Researcher: The target is a STAS domain-containing protein from Streptomyces: MLVSHALKDGVLHLRLLRELDVTSRAAAALEIEAIVSAYRPGRVLLEFPTPCPSPASFSALARARRMCASLGIALTASGPGSVPLQAPGSAPPARTA
The starting nanobody is: QVQLVESGGGLVQAGGSLRLSCAASGSTSGIDRMGWYRQAPGKQRDFLAVIFRGGRTYYADSVKGRFTISRDNAKNTAYLQMNSLKVEDTAVYYCAARDRRSGYSDYWGQGTQVTVSS

Modelled complex:
Amino acid sequence: MLVSHALKDGVLHLRLLRELDVTSRAAAALEIEAIVSAYRPGRVLLEFPTPCPSPASFSALARARRMCASLGIALTASGPGSVPLQAPGSAPPARTA
Amino acid sequence: QVQLVESGGGLVQAGGSLRLSCAASGSTSGIDRMGWYRQAPGKQRDFLAVIFRGGRTYYADSVKGRFTISRDNAKNTAYLQMNSLKVEDTAVYYCAARDRRSGYSDYWGQGTQVTVSS
């Protein structure tokens, strides 16, 4: 398994579980395509495991982007899951209803 | 180790341009990739662009054609030229770099604020 996923508020969140290389990029692209095909979301958010992904990761992204474009699905890429802005603000946002 | 310092952020009107710089210092000989991200409050840190040592670049669809990443190897500096700015480009912009040495080390800058007014 190279890709984990979750559907939240109509957005399909995908996470690459590790940096890809030439031996893993096709498998990751197939996993992404299968998940997107199953959910058919309006929007996909793909999270990289590292700030500066490998060329193989961008190859898999390009393939995923072509599929999403053909289906009218918006795709955005993001960095690793940490949120750097919390340090400057220090006070957490109100999360209670 | 490596330190990254962004500069060039500020206030600009919609339709305007801005050039960000990211100067790398310290043990920089191993850096093979430099990239840019941005984060608006309450949002994830979005990928914008990356440039490899050999000059290869990749861009997010949202900025392709408007933003250009480049690097000056003599100065160990990456640049992000941002044209046709929109209010939705308002964010803190972060530089990132990756060192190719064993274990691959990732580095982030402190961020620079870009505010686009209508």
């Amino acid at each position: 398994m190279l890709v984990s996923h979750a559907l939240k508020d109509g957005v399909l969140h995908l996470r690459l579980l590790r940096e890809l290389d030439v031996t893993s990029r096709a498998a990751a692209a197939l996993e992404i395509e299968a998940i997107v095909s199953a959910y058919r979301p309006g929007r996909v958010l793909l999270e990289f495991p590292t700030p500066c992904p490998s060329p193989a990761s961008f190859s898999a992204l390009a393939r995923a982007r072509r599929m999403c474009a053909s289906l009218g699905i918006a795709l955005t890429a993001s960095g690793p899951g940490s949120v750097p802005l919390q340090a400057p603000g220090s006070a957490p946002p109100a999360r209670t209803a | 180790q490596v330190q990254l310092v962004e500069s060039g952020g500020g206030l600009v009107q919609a339709g305007g341009s801005l050039r960000l710089s990211c100067a790398a210092s310290g043990s920089t000989s191993g850096i093979d990739r430099m990239g840019w991200y941005r984060q608006a409050p309450g949002k994830q840190r979005d990928f914008l662009a990356v440039i490899f040592r050999g000059g290869r670049t990749y861009y997010a669809d949202s900025v392709k054609g408007r933003f250009t990443i480049s690097r000056d190897n003599a100065k160990n500096t990456a640049y992000l030229q941002m044209n046709s700015l929109k209010v939705e480009d308002t964010a803190v912009y972060y530089c990132a770099a990756r060192d190719r040495r064993s274990g691959y080390s990732d580095y982030w800058g402190q961020g620079t604020q870009v505010t686009v007014s209508s």
Where do they meet?

Modeller: Every structure and effect on binding here is a presumably reasonable computed guess, not a measurement. Numbering runs sequentially along each chain, without an antibody scheme.

Binder Arg33 and Arg98 form salt bridges with target Glu19. Together with binder Tyr37, Asp106 and Trp108, they also engage the target's Thr50–Cys52 loop. Binder Phe47, Val50, Phe52 and Tyr58 cover a helical patch made by target Pro55 and Phe58, while binder Asp61 pairs with target Arg65.

Researcher: Give a verdict on glutamine in place of binder Arg33 and methionine in place of Arg56: tighter, looser or the same?

Modeller: Tighter, in the prediction. Gln33 gives up the salt bridge to target Glu19, and its hydrogen bond moves from the backbone of target Cys52 to that of Pro53. Position 56 hardly participates before or after. The pose shifts, letting binder Arg98 bond to the Cys52 backbone and binder Phe52 reach target Phe58. That fit may explain the gain, though neither mutation can be credited alone. Both carry forward.

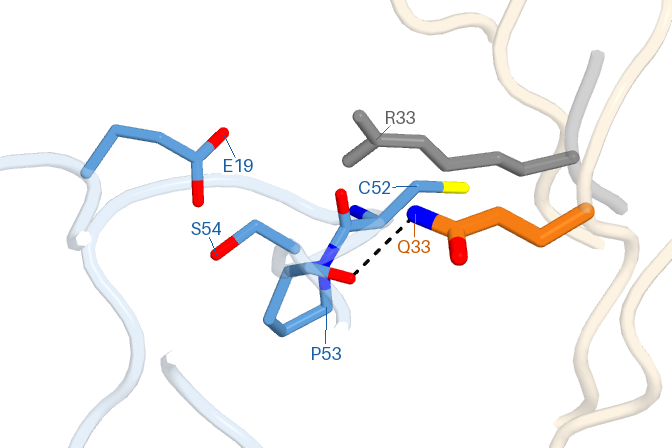
Glutamine (orange) in place of Arg33 (gray), with target Glu19, Cys52 and Pro53 (blue). Here and below, any dashes link polar atoms that lie close in one sampled model; the discussion ignores those that don't recur across predictions.

Researcher: How does asparagine in place of Arg98, with histidine in place of Tyr107, compare with the best design so far?

Modeller: It is predicted to underperform badly, with no reliable pose. Arg98 holds target Glu19, Thr50 and Cys52, and short, neutral asparagine probably cannot span them. Tyr107 has no lasting contact to lose.

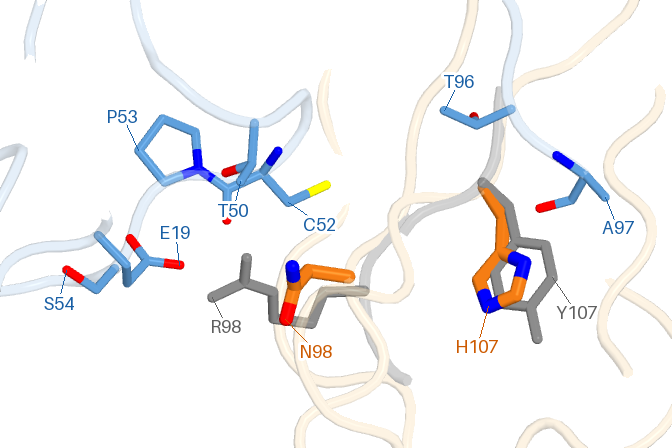
Asn98 and His107 overlaid on the earlier pose, with target Glu19, Thr50 and Cys52.

Researcher: Could threonine in place of Val50 and leucine in place of Arg98 weaken the interaction?

Modeller: Yes, predicted binding weakens greatly. Thr50 still meets target Phe58, but leucine cannot make arginine's polar bonds. The binder docks differently, with Leu98 against target Arg25 and Pro55.

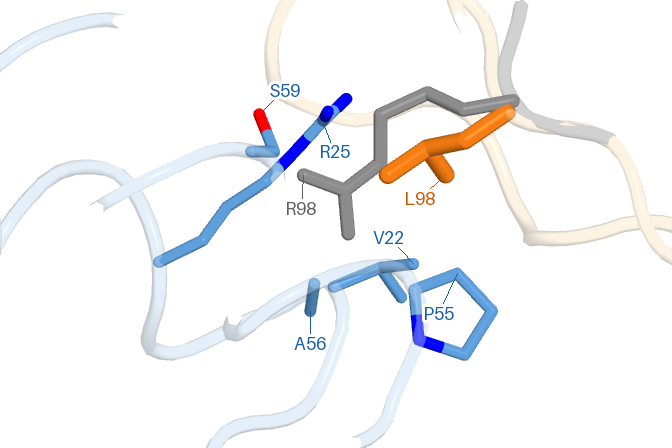
Leu98 with target Arg25 and Pro55, the old binder overlaid on the new pose.

Researcher: Do tryptophan in place of Tyr59 and lysine in place of Arg98 weaken or strengthen the association?

Modeller: They weaken it, as modelled. Lysine keeps the salt bridge to target Glu19 but loses the hydrogen bonds to Thr50 and Cys52, suggesting that arginine's branched tip supplies more than charge. Binder position 59 also loses its backbone bond to target Arg65, so the blame may be shared.

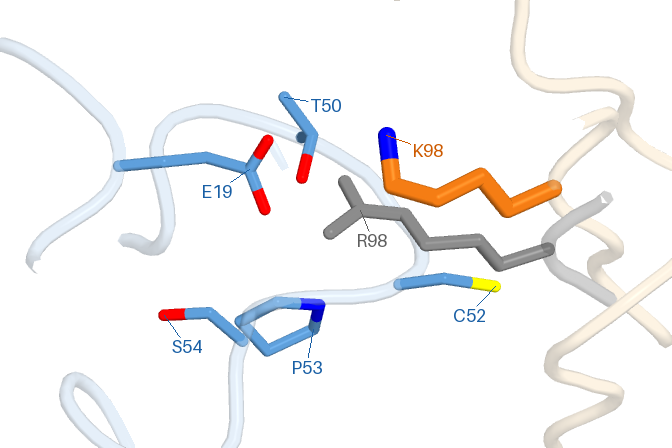
Lys98 with target Glu19, Thr50 and Cys52.

Researcher: Does binding get worse or better with valine in place of Asp106 and leucine in place of Tyr107?

Modeller: Far worse, by prediction, and the pose is uncertain. Asp106 rests against target Pro51 and bonds to the Cys52 backbone. Valine's nonpolar side chain cannot replace that bond.

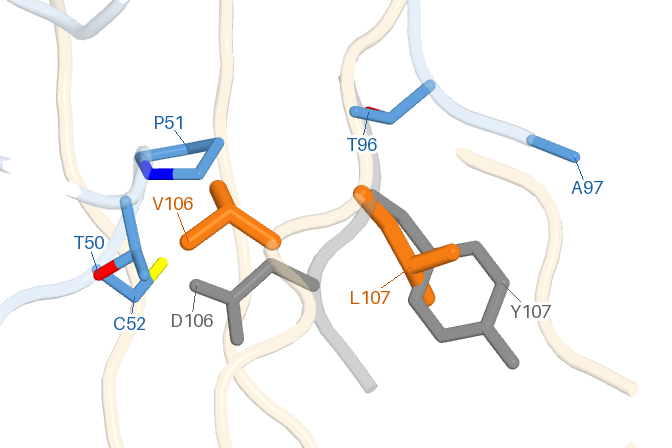
Val106 and Leu107 overlaid on the earlier pose, with target Pro51 and Cys52.

Researcher: Assess whether tryptophan in place of Ala96 and threonine in place of Arg98 damage binding.

Modeller: They do; predicted binding suffers severely, leaving no clear placement. Tryptophan may crowd target Pro51, where alanine fits, while threonine lacks the charge to pair with target Glu19.

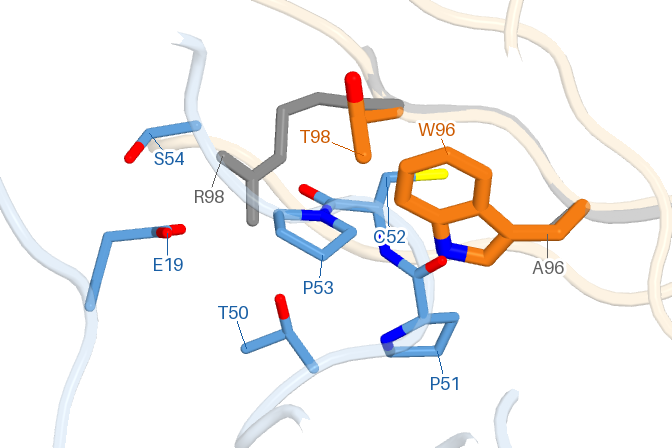
Trp96 and Thr98 overlaid on the earlier pose, with target Glu19 and Pro51.

Researcher: What is the verdict on serine in place of Asp32 and glycine in place of Phe52?

Modeller: Much looser, as computed, without a dependable pose. Asp32 has no regular partner, but Phe52 covers target Pro55 and Phe58. Stripping its ring from that hydrophobic patch is the likelier cause.

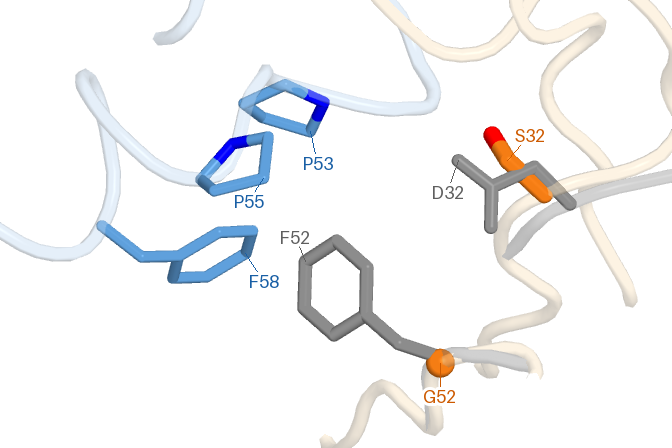
Ser32 and Gly52 overlaid on the earlier pose, with target Pro55 and Phe58.

Researcher: Evaluate asparagine in place of binder Tyr58, with serine in place of Tyr107.

Modeller: This variant is expected to fall far below the best design so far, and its docking is unresolved. Binder Tyr58 lies against target Phe58, and small, polar asparagine probably covers that ring poorly.

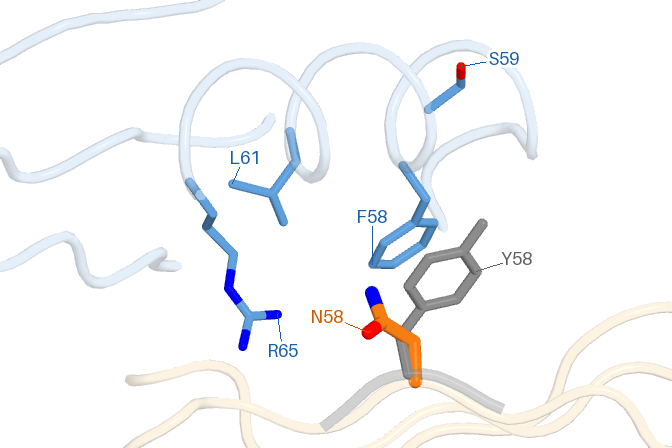
Binder Asn58 overlaid on the earlier pose, with target Phe58, Leu61 and Arg65.

Researcher: Could leucine in place of Ala97 and isoleucine in place of Asp106 weaken the interaction?

Modeller: Yes, sharply, in the prediction, and no convincing pose emerges. Ala97 only grazes target Cys52, so leucine may lack room. Isoleucine removes the carboxylate that bonds to the Cys52 backbone.

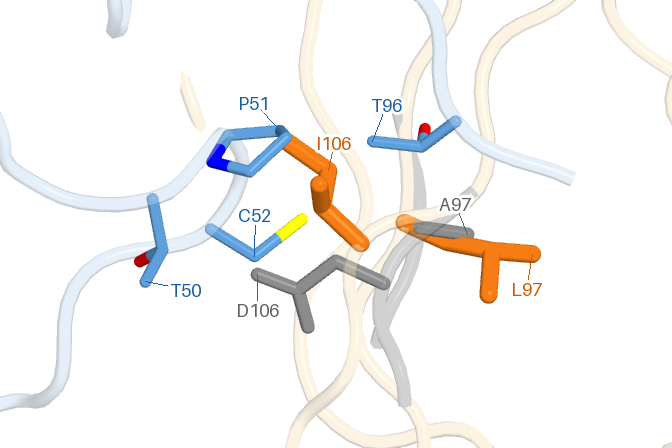
Leu97 and Ile106 overlaid on the earlier pose, with target Pro51 and Cys52.

Researcher: Do aspartate in place of Val50 and phenylalanine in place of Tyr58 weaken or strengthen the association?

Modeller: They greatly weaken the modelled association, leaving the pose in doubt. Both original residues touch target Phe58. Phenylalanine preserves a ring, so burying aspartate's charge there seems the more probable problem.

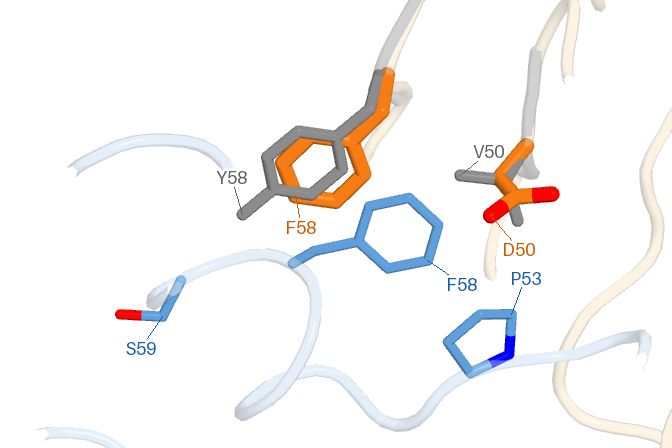
Binder Asp50 and Phe58 overlaid on the earlier pose, with target Pro53 and Phe58.

Researcher: Is binding worse or better with leucine in place of Tyr58 and leucine in place of Ala96?

Modeller: Much worse, by prediction, with no trustworthy placement. Leucine may match target Phe58 less well than a flat ring does, and may be too bulky beside target Pro51.

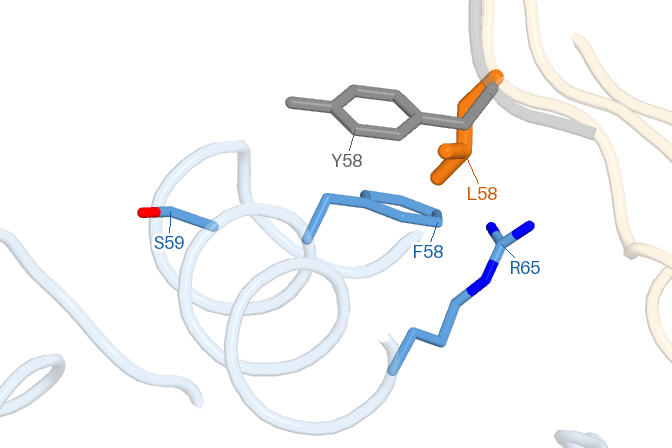
Binder Leu58 overlaid on the earlier pose, with target Phe58 and Arg65.

Researcher: Assess whether lysine in place of Gln33 and tyrosine in place of Phe52 damage binding.

Modeller: They do; computed binding suffers heavily. Lys33 restores a salt bridge to target Glu19, and Tyr52 bonds to the target's Pro53 backbone. But the pose shifts: Tyr52 leaves target Phe58, binder Arg98 and Asp106 lose their bonds to target Cys52, and binder Tyr59 loses its bond to target Arg65. The new contacts apparently cost more than they bring.

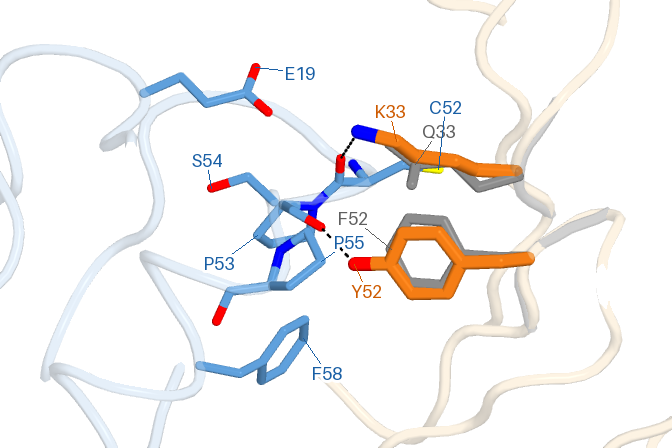
Lys33 and Tyr52 with target Glu19, Pro53 and Pro55, the old binder overlaid on the new pose.

Researcher: Tighter, looser or the same with arginine in place of Tyr58 and leucine in place of Tyr107?

Modeller: Far looser, as predicted, with no settled pose. Flexible, charged arginine probably suits target Phe58 less well than an aromatic ring, although the mutation at 107 may contribute.

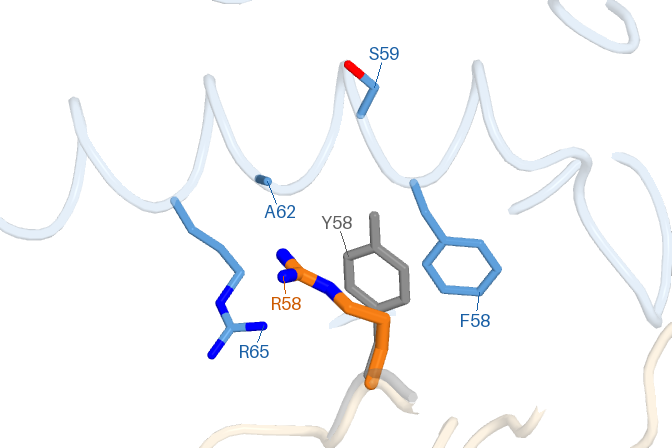
Binder Arg58 overlaid on the earlier pose, with target Phe58, Ala62 and Arg65.

Researcher: Evaluate phenylalanine in place of Tyr58, with phenylalanine in place of Tyr107.

Modeller: This variant is predicted to outperform the best design so far. Binder Phe58 keeps its contact with target Phe58 and adds target Leu61, Ala62 and Arg65. Losing the hydroxyl may let the ring settle against the helix. Phe107 still has no lasting contact, though an indirect effect is possible. Both mutations carry forward.

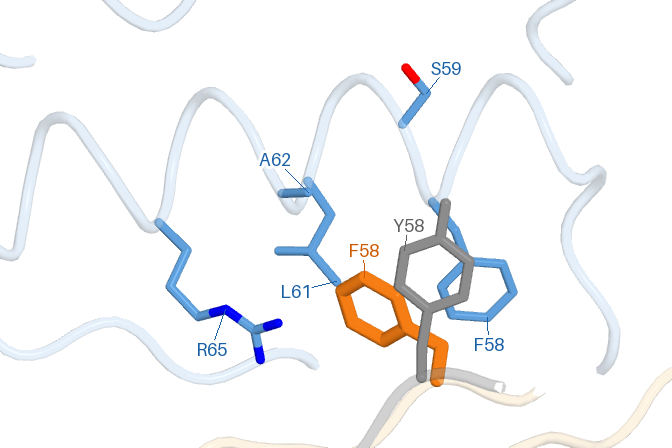
Binder Phe58 with target Phe58, Leu61, Ala62 and Arg65.

Researcher: Could alanine in place of Gln33 and valine in place of Ala96 weaken the interaction?

Modeller: Yes, a large loss is predicted, and the docking becomes uncertain. Gln33 now bonds to the backbone of both target Cys52 and Pro53, which alanine's side chain cannot do. Valine may also crowd that loop.

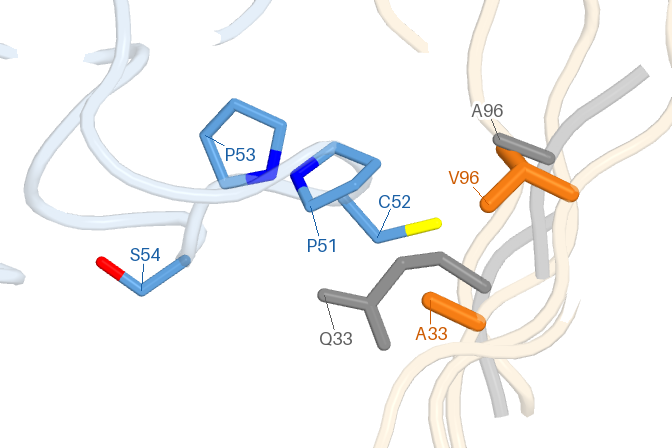
Ala33 and Val96 with target Pro51, Cys52 and Pro53.

Researcher: Do isoleucine in place of binder Phe58 and alanine in place of Ser105 weaken or strengthen the association?

Modeller: They weaken it greatly, as modelled. Ile58 loses the ring's contacts with the target helix, and the shifted pose drops hydrogen bonds to target Thr50, Cys52 and Arg65. Position 105 has no stable contact either way. Hydrophobicity alone seems insufficient at binder position 58.

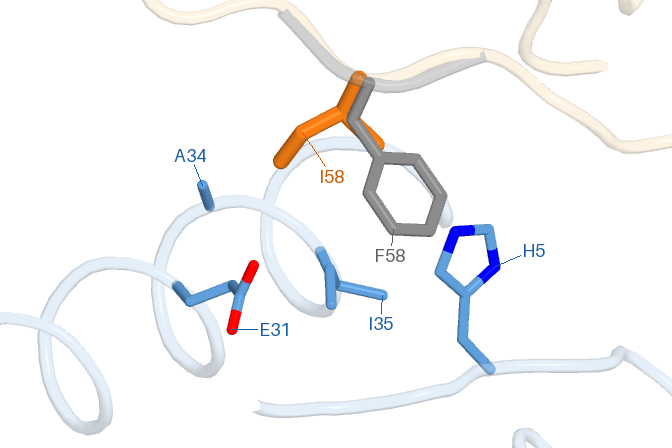
Binder Ile58 with target His5, Glu31, Ala34 and Ile35, the old binder overlaid on the new pose.

Researcher: Does binding get worse or better with leucine in place of Val50 and alanine in place of Phe52?

Modeller: Far worse, in the prediction, without a credible pose. Alanine probably leaves target Pro55 and Phe58 exposed, and the larger leucine nearby does not appear to compensate.

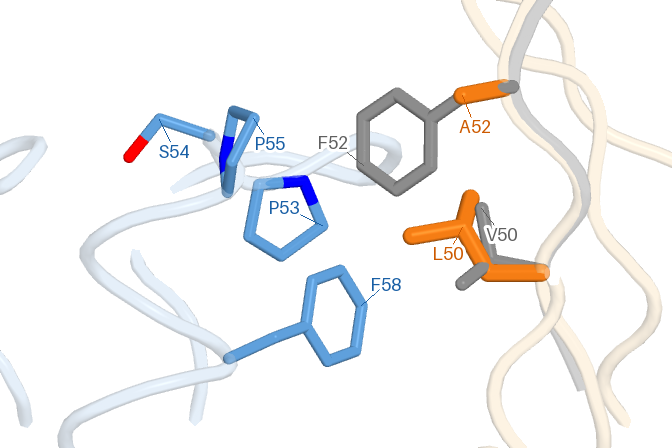
Leu50 and Ala52 overlaid on the earlier pose, with target Pro55 and Phe58.

Researcher: Assess whether isoleucine in place of Val50 and phenylalanine in place of Tyr59 damage binding.

Modeller: They don't; predicted binding stays about the same. Ile50 keeps target Phe58 and adds Cys52, while Phe59 retains the bond to target Arg65, which uses the binder's backbone and needs no hydroxyl. Binder Phe58 loses target Leu61, Ala62 and Arg65, perhaps offsetting the gain. Neither mutation is kept.

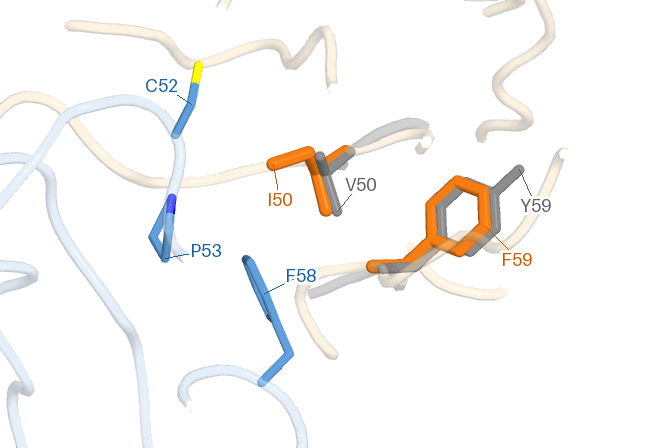
Ile50 and Phe59 with target Cys52, Pro53 and Phe58.

Researcher: Give a verdict on asparagine in place of Tyr104 and methionine in place of Asp106.

Modeller: Much looser, as computed. Asp106's bond to target Cys52 disappears and the binder sits differently, with Met106 against target Pro55. Asn104, unlike the disengaged tyrosine, bonds to the backbone of target Leu20 and Ala56, apparently without repaying the loss.

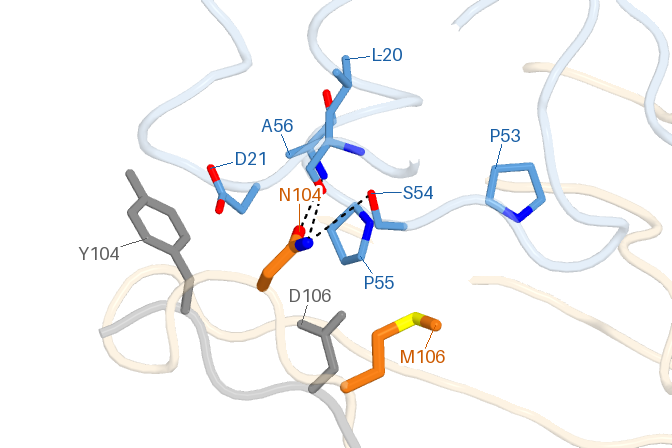
Asn104 and Met106 with target Leu20, Pro55 and Ala56, the old binder overlaid on the new pose.

Researcher: Which design is best overall?

Modeller: The one with Gln33, Met56, Phe58 and Phe107. It has a confidently modelled interface and is predicted to bind far better than the start. Its sequence is: QVQLVESGGGLVQAGGSLRLSCAASGSTSGIDQMGWYRQAPGKQRDFLAVIFRGGMTFYADSVKGRFTISRDNAKNTAYLQMNSLKVEDTAVYYCAARDRRSGYSDFWGQGTQVTVSS

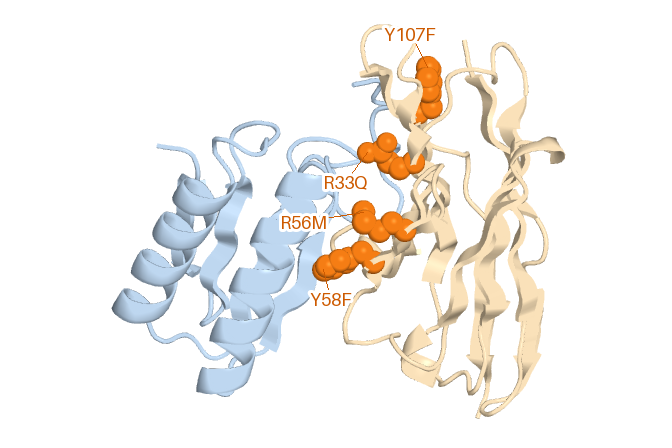
The whole final complex, with the target pale blue, the binder pale orange and the changed side chains as orange spheres.

Researcher: What does this target want from a binder?

Modeller: The predictions favor polar partners for its loop and hydrophobic ones for its helix, though paired mutations make each assignment an inference. At the loop, they favor binder Arg98 linking target Glu19, Thr50 and Cys52, binder Gln33 and Asp106 bonding to the backbone, and small alanines at 96 and 97. At the helix, they favor phenylalanines at binder 52 and 58, with valine or isoleucine at 50.

The binder's framework adds contacts that no variant probes: Tyr37 and Trp108 on target Pro51, Asp61 with target Arg65, and backbone bonds from Arg45 and Phe47 to target Gly79 and Ala77.

The predictions argue against replacing binder Arg98, putting hydrophobic residues at 106 or a negative charge at 50, enlarging 96 or 97, and removing the rings at 52 or 58.